Engineer: The target is a gluconate 2-dehydrogenase subunit 3 family protein from Chloroflexota.

Target sequence: MTARNRVFTNLQRDLLTSVLNRLIPAEGQLPGAGDLGLVTFLETVIEGEAQLNRLFNAGLAQIEIAAGNRDSSGFQALTDAGKDAALKEVEASHPQFFDALVLQTYNGYYTNPSVFQLIGYGERPTQVTNGSLELLDESLLEQQKQRAPFWRRS

Starting minibinder: SKMRPVYQVVLYDENGEAQYLVKGRNQERLKRPMKLFRPGLDDERLSNLVAFLIKQADKSEIFKLQSPEIVIEIELLMEPD

The two are predicted to dock like this:
Amino acid sequence: MTARNRVFTNLQRDLLTSVLNRLIPAEGQLPGAGDLGLVTFLETVIEGEAQLNRLFNAGLAQIEIAAGNRDSSGFQALTDAGKDAALKEVEASHPQFFDALVLQTYNGYYTNPSVFQLIGYGERPTQVTNGSLELLDESLLEQQKQRAPFWRRS
Amino acid sequence: SKMRPVYQVVLYDENGEAQYLVKGRNQERLKRPMKLFRPGLDDERLSNLVAFLIKQADKSEIFKLQSPEIVIEIELLMEPD
């Protein structure tokens, strides 16, 4: 058993899975963020970070409060529109939590190897130097390769 | 001679090599080349990703989503018209 299972209860994991699927819903062959299992990623992120752990636990409680005010059976009983309304309320009332949730969801989803394999590398676009379609400008790529990537500089 | 903002998005591979580079001055102008960059994204998901990246770049000028395999970097640059 990994330490990630001790961060959230089973009920919290189920809630968060449903929340993540509203932040990035499934479409076509692409999974939603909850379907991808990003709850485990979030558990890893907040493990050992007491302040972030408290923020997420409090934030999940606020989601259930907002959801319960709309339907006493809680978040998962809501329609998709109701779920989105509850989340919008929490975004307004608890922006620090919601910003952290969105950031980590996007980070986990869009750099996930499984998502990358599904959406793949597209064909290299025709060059785009000013927002129009042109052949790729190899000189712009070469200039960017000379700059240190963010992860190398830290 | 006026300098205007432009967003640059680069995808880096696991070796830190830049694989794709696109530019656009706003969400609509950036979204189209981003679709060619990530053709498996549906329109809503692409729109939300681009809006998110722009919002981060507006706050910090440079921002990254990253994993060991993939880095997506956006940078807010100033370039002449």

Analyst: All structures and effects on binding here are computed predictions, not measurements.

Engineer: What does F52Y+E69M do, in the binder's second helix and a loop?

Analyst: It is predicted to be damaging. The changes add a hydroxyl to an aromatic ring and replace an acid with a nonpolar side chain. Neither this variant nor the start docks reliably, so contacts cannot explain the result.

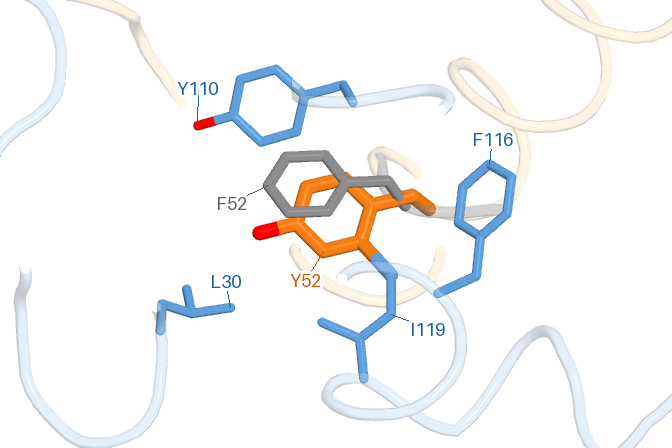
F52Y with the old binder overlaid on the new pose, showing the old side chain in gray, the new in orange, and target Leu30, Tyr110, Phe116 and Ile119 in blue. Each close-up shows one of several predicted models, with close polar atoms joined by dashes; the text goes by what most predictions agree on, which may be fewer bonds.

Engineer: And L49I, also in the second helix?

Analyst: That too is predicted to be damaging. Isoleucine branches nearer the backbone and generally suits helices less than leucine, but with no dependable pose, that reason is tentative. The start remains the baseline.

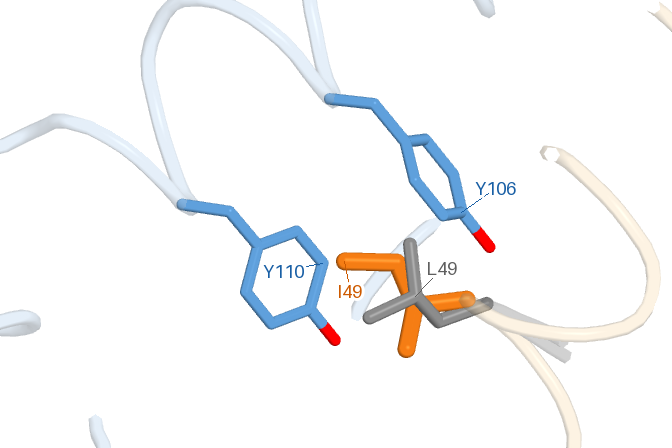
L49I beside target Tyr106 and Tyr110.

Engineer: What about P33K, in the first helix?

Analyst: This change is predicted to be advantageous and becomes the baseline. The binder now takes a credible pose, although its Lys33 makes no consistent contact with the target. Proline lacks the backbone NH that helical hydrogen bonding needs, so replacing it may steady the fold.

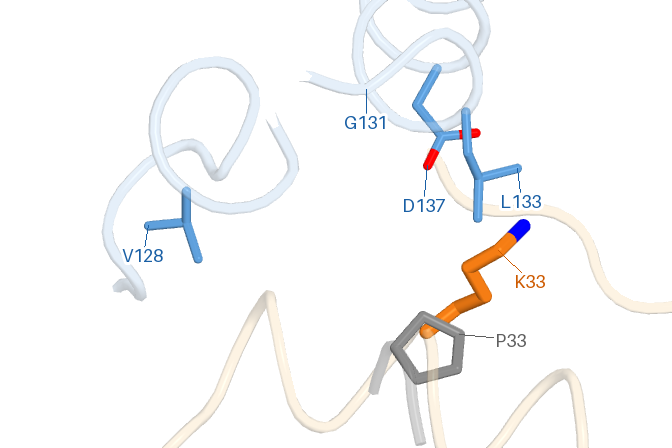
P33K with target Val128, Gly131, Leu133 and Asp137.

Engineer: How does E69H+I70L fare, where a loop enters the fourth strand?

Analyst: The pair is predicted to be advantageous and is carried forward. Binder His69 rests on target Pro113 as the glutamate does, while Leu70 keeps target Thr111 and Phe116 and adds Leu118. The pose shifts, bringing binder Tyr12 onto target Trp151 and binder Ile62 onto Phe150, but parting binder Gly40 and Leu41 from target Ile119. Neither change can take the credit alone.

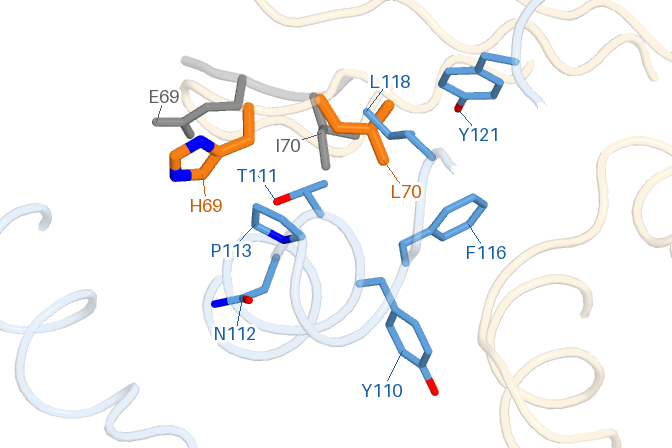
E69H+I70L among target Thr111, Pro113, Phe116 and Leu118.

Engineer: What happens with F37L+L65Y, in the first helix and third strand?

Analyst: It is predicted to be severely damaging, leaving no reliable pose. In the baseline, binder Phe37 only grazes target Phe116 and Ile119, while binder Leu65 sits against Tyr106 and Asn107. A tyrosine might crowd that spot, though the loss of the phenylalanine could also be responsible.

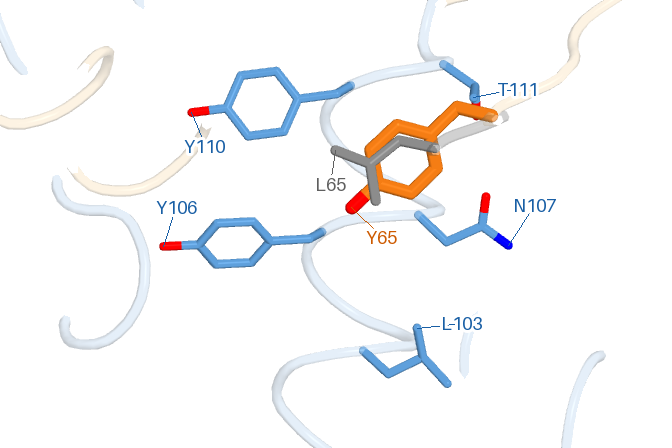
L65Y near target Leu103, Tyr106, Asn107 and Tyr110.

Engineer: And R45Q+L70I, in the second helix and fourth strand?

Analyst: The prediction is strongly damaging, and the docking becomes uncertain. The baseline's Arg45 hydrogen-bonds to target Tyr109 and the backbone of Pro25, and lies against Leu30 and Tyr110. A shorter, neutral glutamine may not span those partners. However, binder Leu70, which meets target Thr111, Phe116 and Leu118, changes too, so the cause is not isolated.

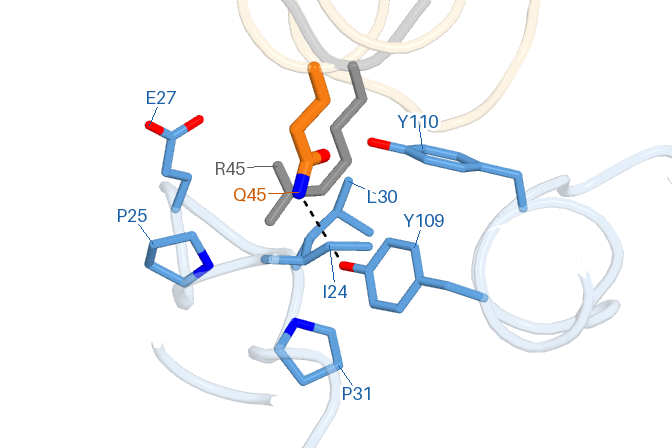
R45Q with target Pro25, Leu30, Tyr109 and Tyr110.

Engineer: What does the loop change D42S do?

Analyst: It is predicted to be tolerated, with no net gain, so the baseline keeps Asp42. Serine replaces a like-charge encounter with target Glu27 by a hydrogen bond. Other contacts come and go, and losses such as binder Arg45's bonds to target Tyr109 and Tyr110 may cancel the benefit.

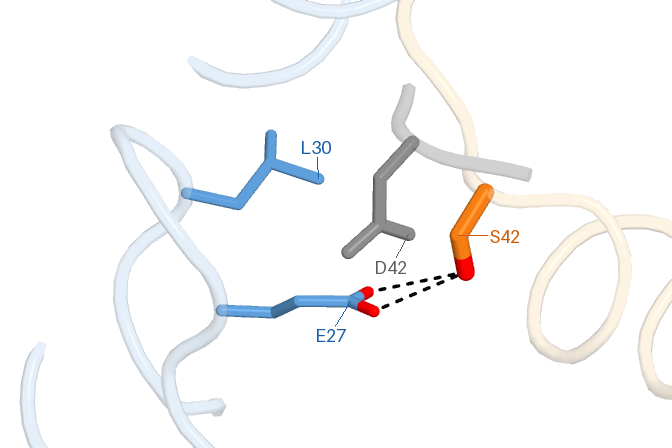
D42S next to target Glu27 and Leu30.

Engineer: How about F52Q, in the second helix?

Analyst: That is predicted to be highly damaging. Binder Phe52 covers a hydrophobic patch of target Val102, Leu103 and Tyr106, and with glutamine no convincing pose remains. A polar amide is probably a poor substitute for the broad nonpolar ring.

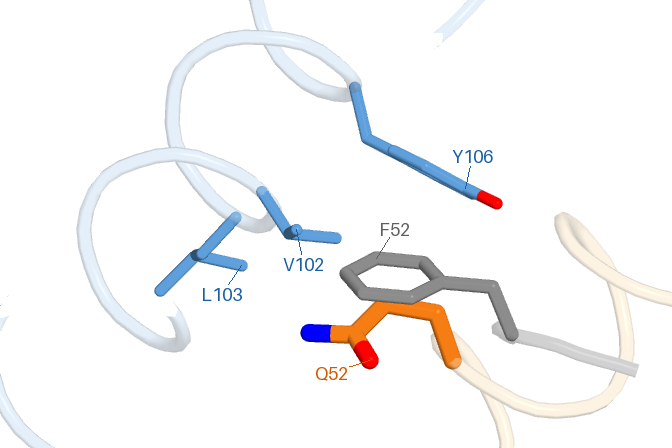
F52Q with target Val102, Leu103 and Tyr106.

Engineer: And A18I, in a binder loop?

Analyst: The predicted effect is damaging. Alanine touches target Lys145, whereas isoleucine also reaches Leu141 and Gln144. The contacts do not explain the decline, though a bulky, branched residue may strain the loop.

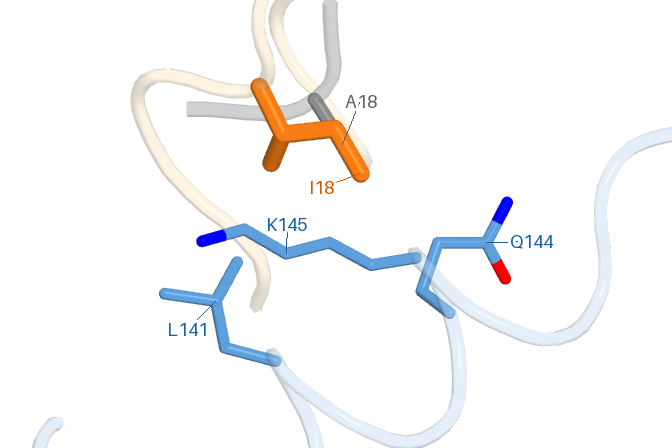
A18I beside target Leu141, Gln144 and Lys145.

Engineer: What comes of E73D, in the fourth strand?

Analyst: It is predicted to be tolerated, about level with the baseline, and is not kept. The shorter acid loses glutamate's contact with target Phe150 and Trp151, and binder Tyr12, Ile62 and Lys64 also let go of that patch. This suggests those contacts contribute little.

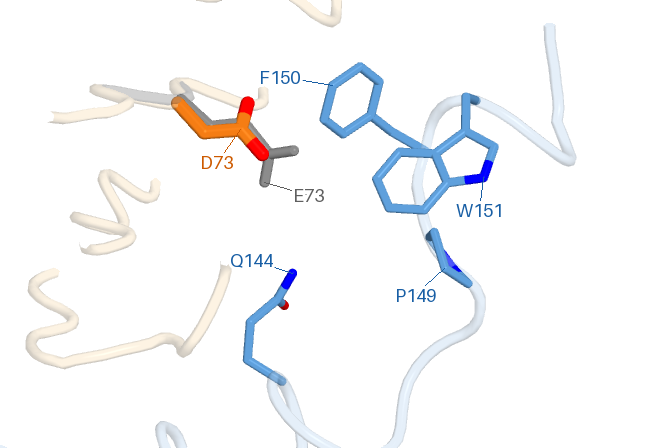
E73D near target Gln144, Pro149, Phe150 and Trp151.

Engineer: What about R38M, in the loop after the first helix?

Analyst: This variant is predicted to be strongly advantageous and becomes the baseline. Arginine only brushes target Gln117, Ile119 and Pro125, whereas methionine settles against Ile119 and Tyr121. A flexible, uncharged side chain plausibly fits this hydrophobic surface without the cost of burying a charge. Binder Tyr20 also gains contact with target Glu123 and Pro125, including a hydrogen bond to the Glu123 backbone.

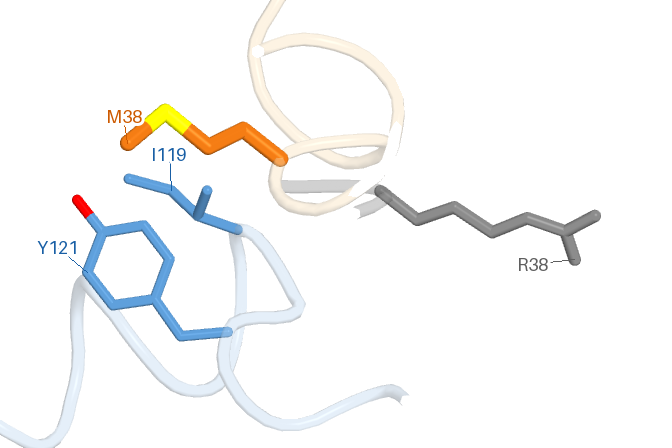
R38M by target Ile119 and Tyr121, with the old binder overlaid on the new pose.

Engineer: How does L49K do, in the second helix?

Analyst: It is predicted to be very damaging, and the binder no longer docks convincingly. Its Leu49 nestles against target Tyr106 and Tyr110, where lysine would probably bury an unpaired charge. Since isoleucine also fares worse in the starting design, shape may matter here alongside hydrophobicity.

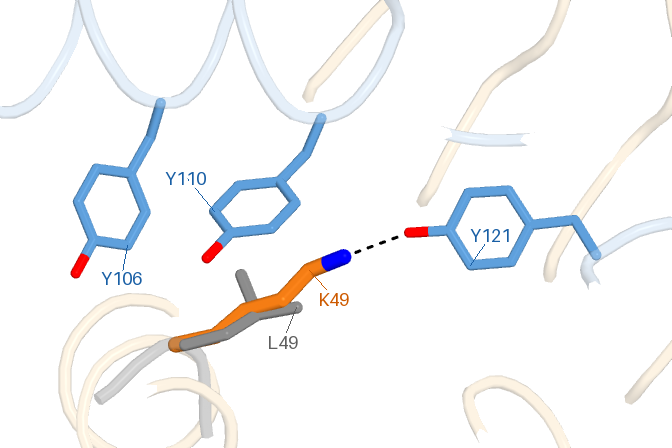
L49K among target Tyr106, Tyr110 and Tyr121.

Engineer: And L11V, in the first strand?

Analyst: Valine is predicted to be tolerated, making little difference, so the baseline stands. Binder Leu11 leans on target Tyr121, which the shorter valine scarcely reaches. That particular contact appears dispensable.

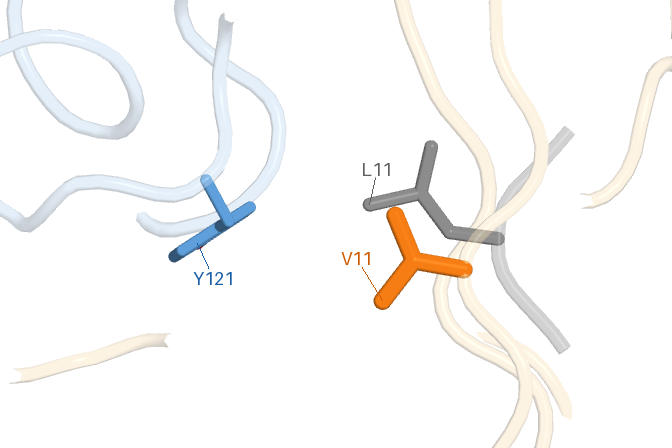
L11V beside target Tyr121.

Engineer: What does the loop change A18S give?

Analyst: The prediction is neutral: serine is tolerated but not adopted. Alanine's contact with target Lys145 disappears, as does binder Tyr20's packing against target Glu123. Taken with A18I, this suggests that staying small matters more here than touching the target.

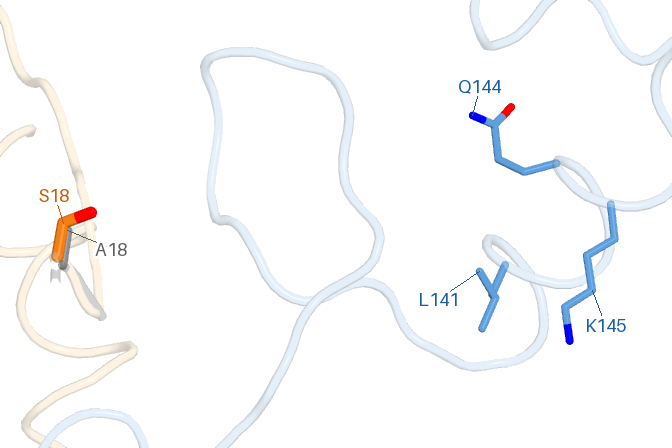
A18S with target Leu141, Gln144 and Lys145.

Engineer: What if H69E restores the loop's original glutamate?

Analyst: That is predicted to be tolerated, with no real change, and the baseline keeps His69. Either side chain lies against target Pro113 and Phe116, so the contact seems not to require a ring.

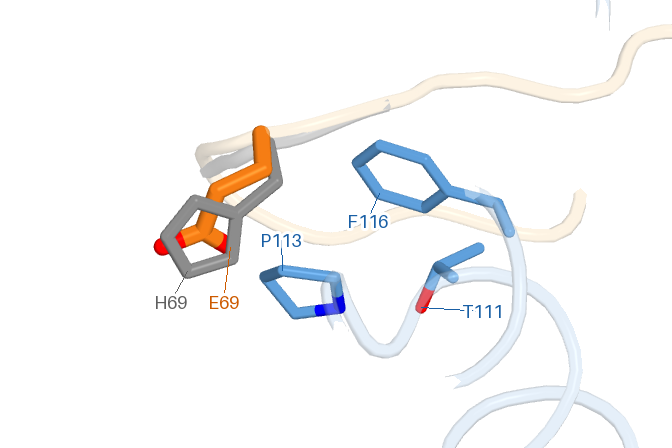
H69E near target Thr111, Pro113 and Phe116.

Engineer: And H69E+L70I, restoring both original residues?

Analyst: Together they are also predicted to be tolerated, leaving the baseline in place. Both positions keep their partners, with binder Ile70 meeting target Thr111, Phe116 and Tyr121, although binder Ser67 loses a hydrogen bond to Thr111. The earlier benefit of E69H+I70L seems to depend on context, perhaps fading once binder Met38 is present. This also hints that R45Q drives the damage in R45Q+L70I, though the baselines differ.

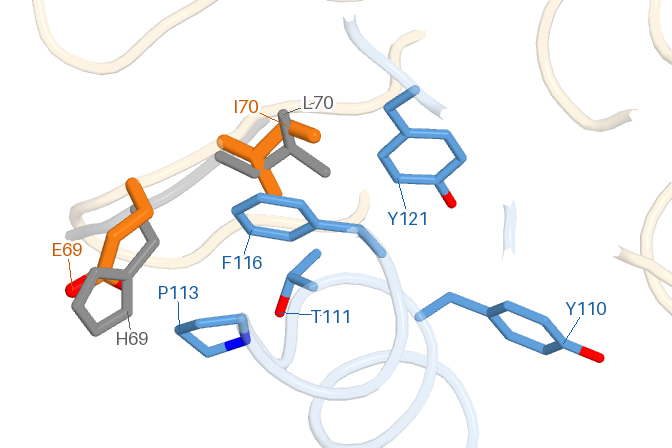
H69E+L70I among target Thr111, Pro113, Phe116 and Tyr121.

Engineer: Which design ranks highest overall?

Analyst: The one carrying P33K+R38M+E69H+I70L, which has a confidently modelled interface and is predicted to bind far better than the start.

Its sequence: SKMRPVYQVVLYDENGEAQYLVKGRNQERLKRKMKLFMPGLDDERLSNLVAFLIKQADKSEIFKLQSPHLVIEIELLMEPD

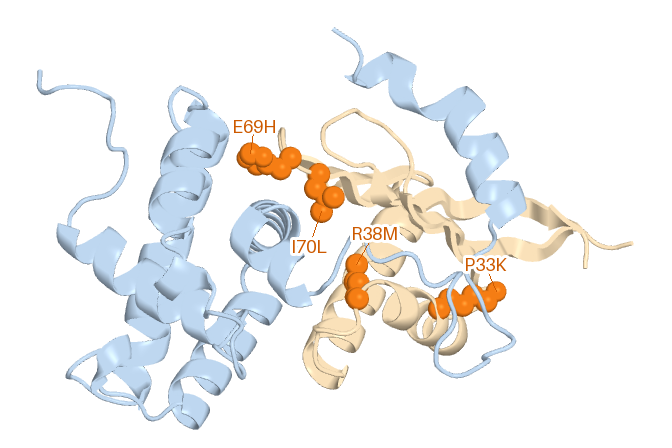
The whole final complex, with the target pale blue, the binder pale orange and side chains that differ from the start as orange spheres.

Engineer: What does this target want from a binder?

Analyst: The predictions favor nonpolar cover for the target helix bearing Val102, Leu103, Tyr106 and Tyr110, supplied by binder Leu49, Phe52 and Leu65. They also favor methionine over arginine at binder position 38, against target Ile119 and Tyr121. Single changes support positions 38, 49 and 52, while the evidence for 65 comes from a pair.

Around that core, the modelled interface uses polar contacts: binder Arg45 and Tyr20 bond to the target backbone, and binder Lys55 forms a salt bridge with target Asp99, though none is tested alone. The predictions also prefer lysine to proline at helical position 33 and a small residue at 18. Binder positions 11, 42, 69, 70 and 73 allow some variation.

They disfavor charge or early branching at 49, a polar amide at 52 and branched bulk at 18, even when it adds contacts.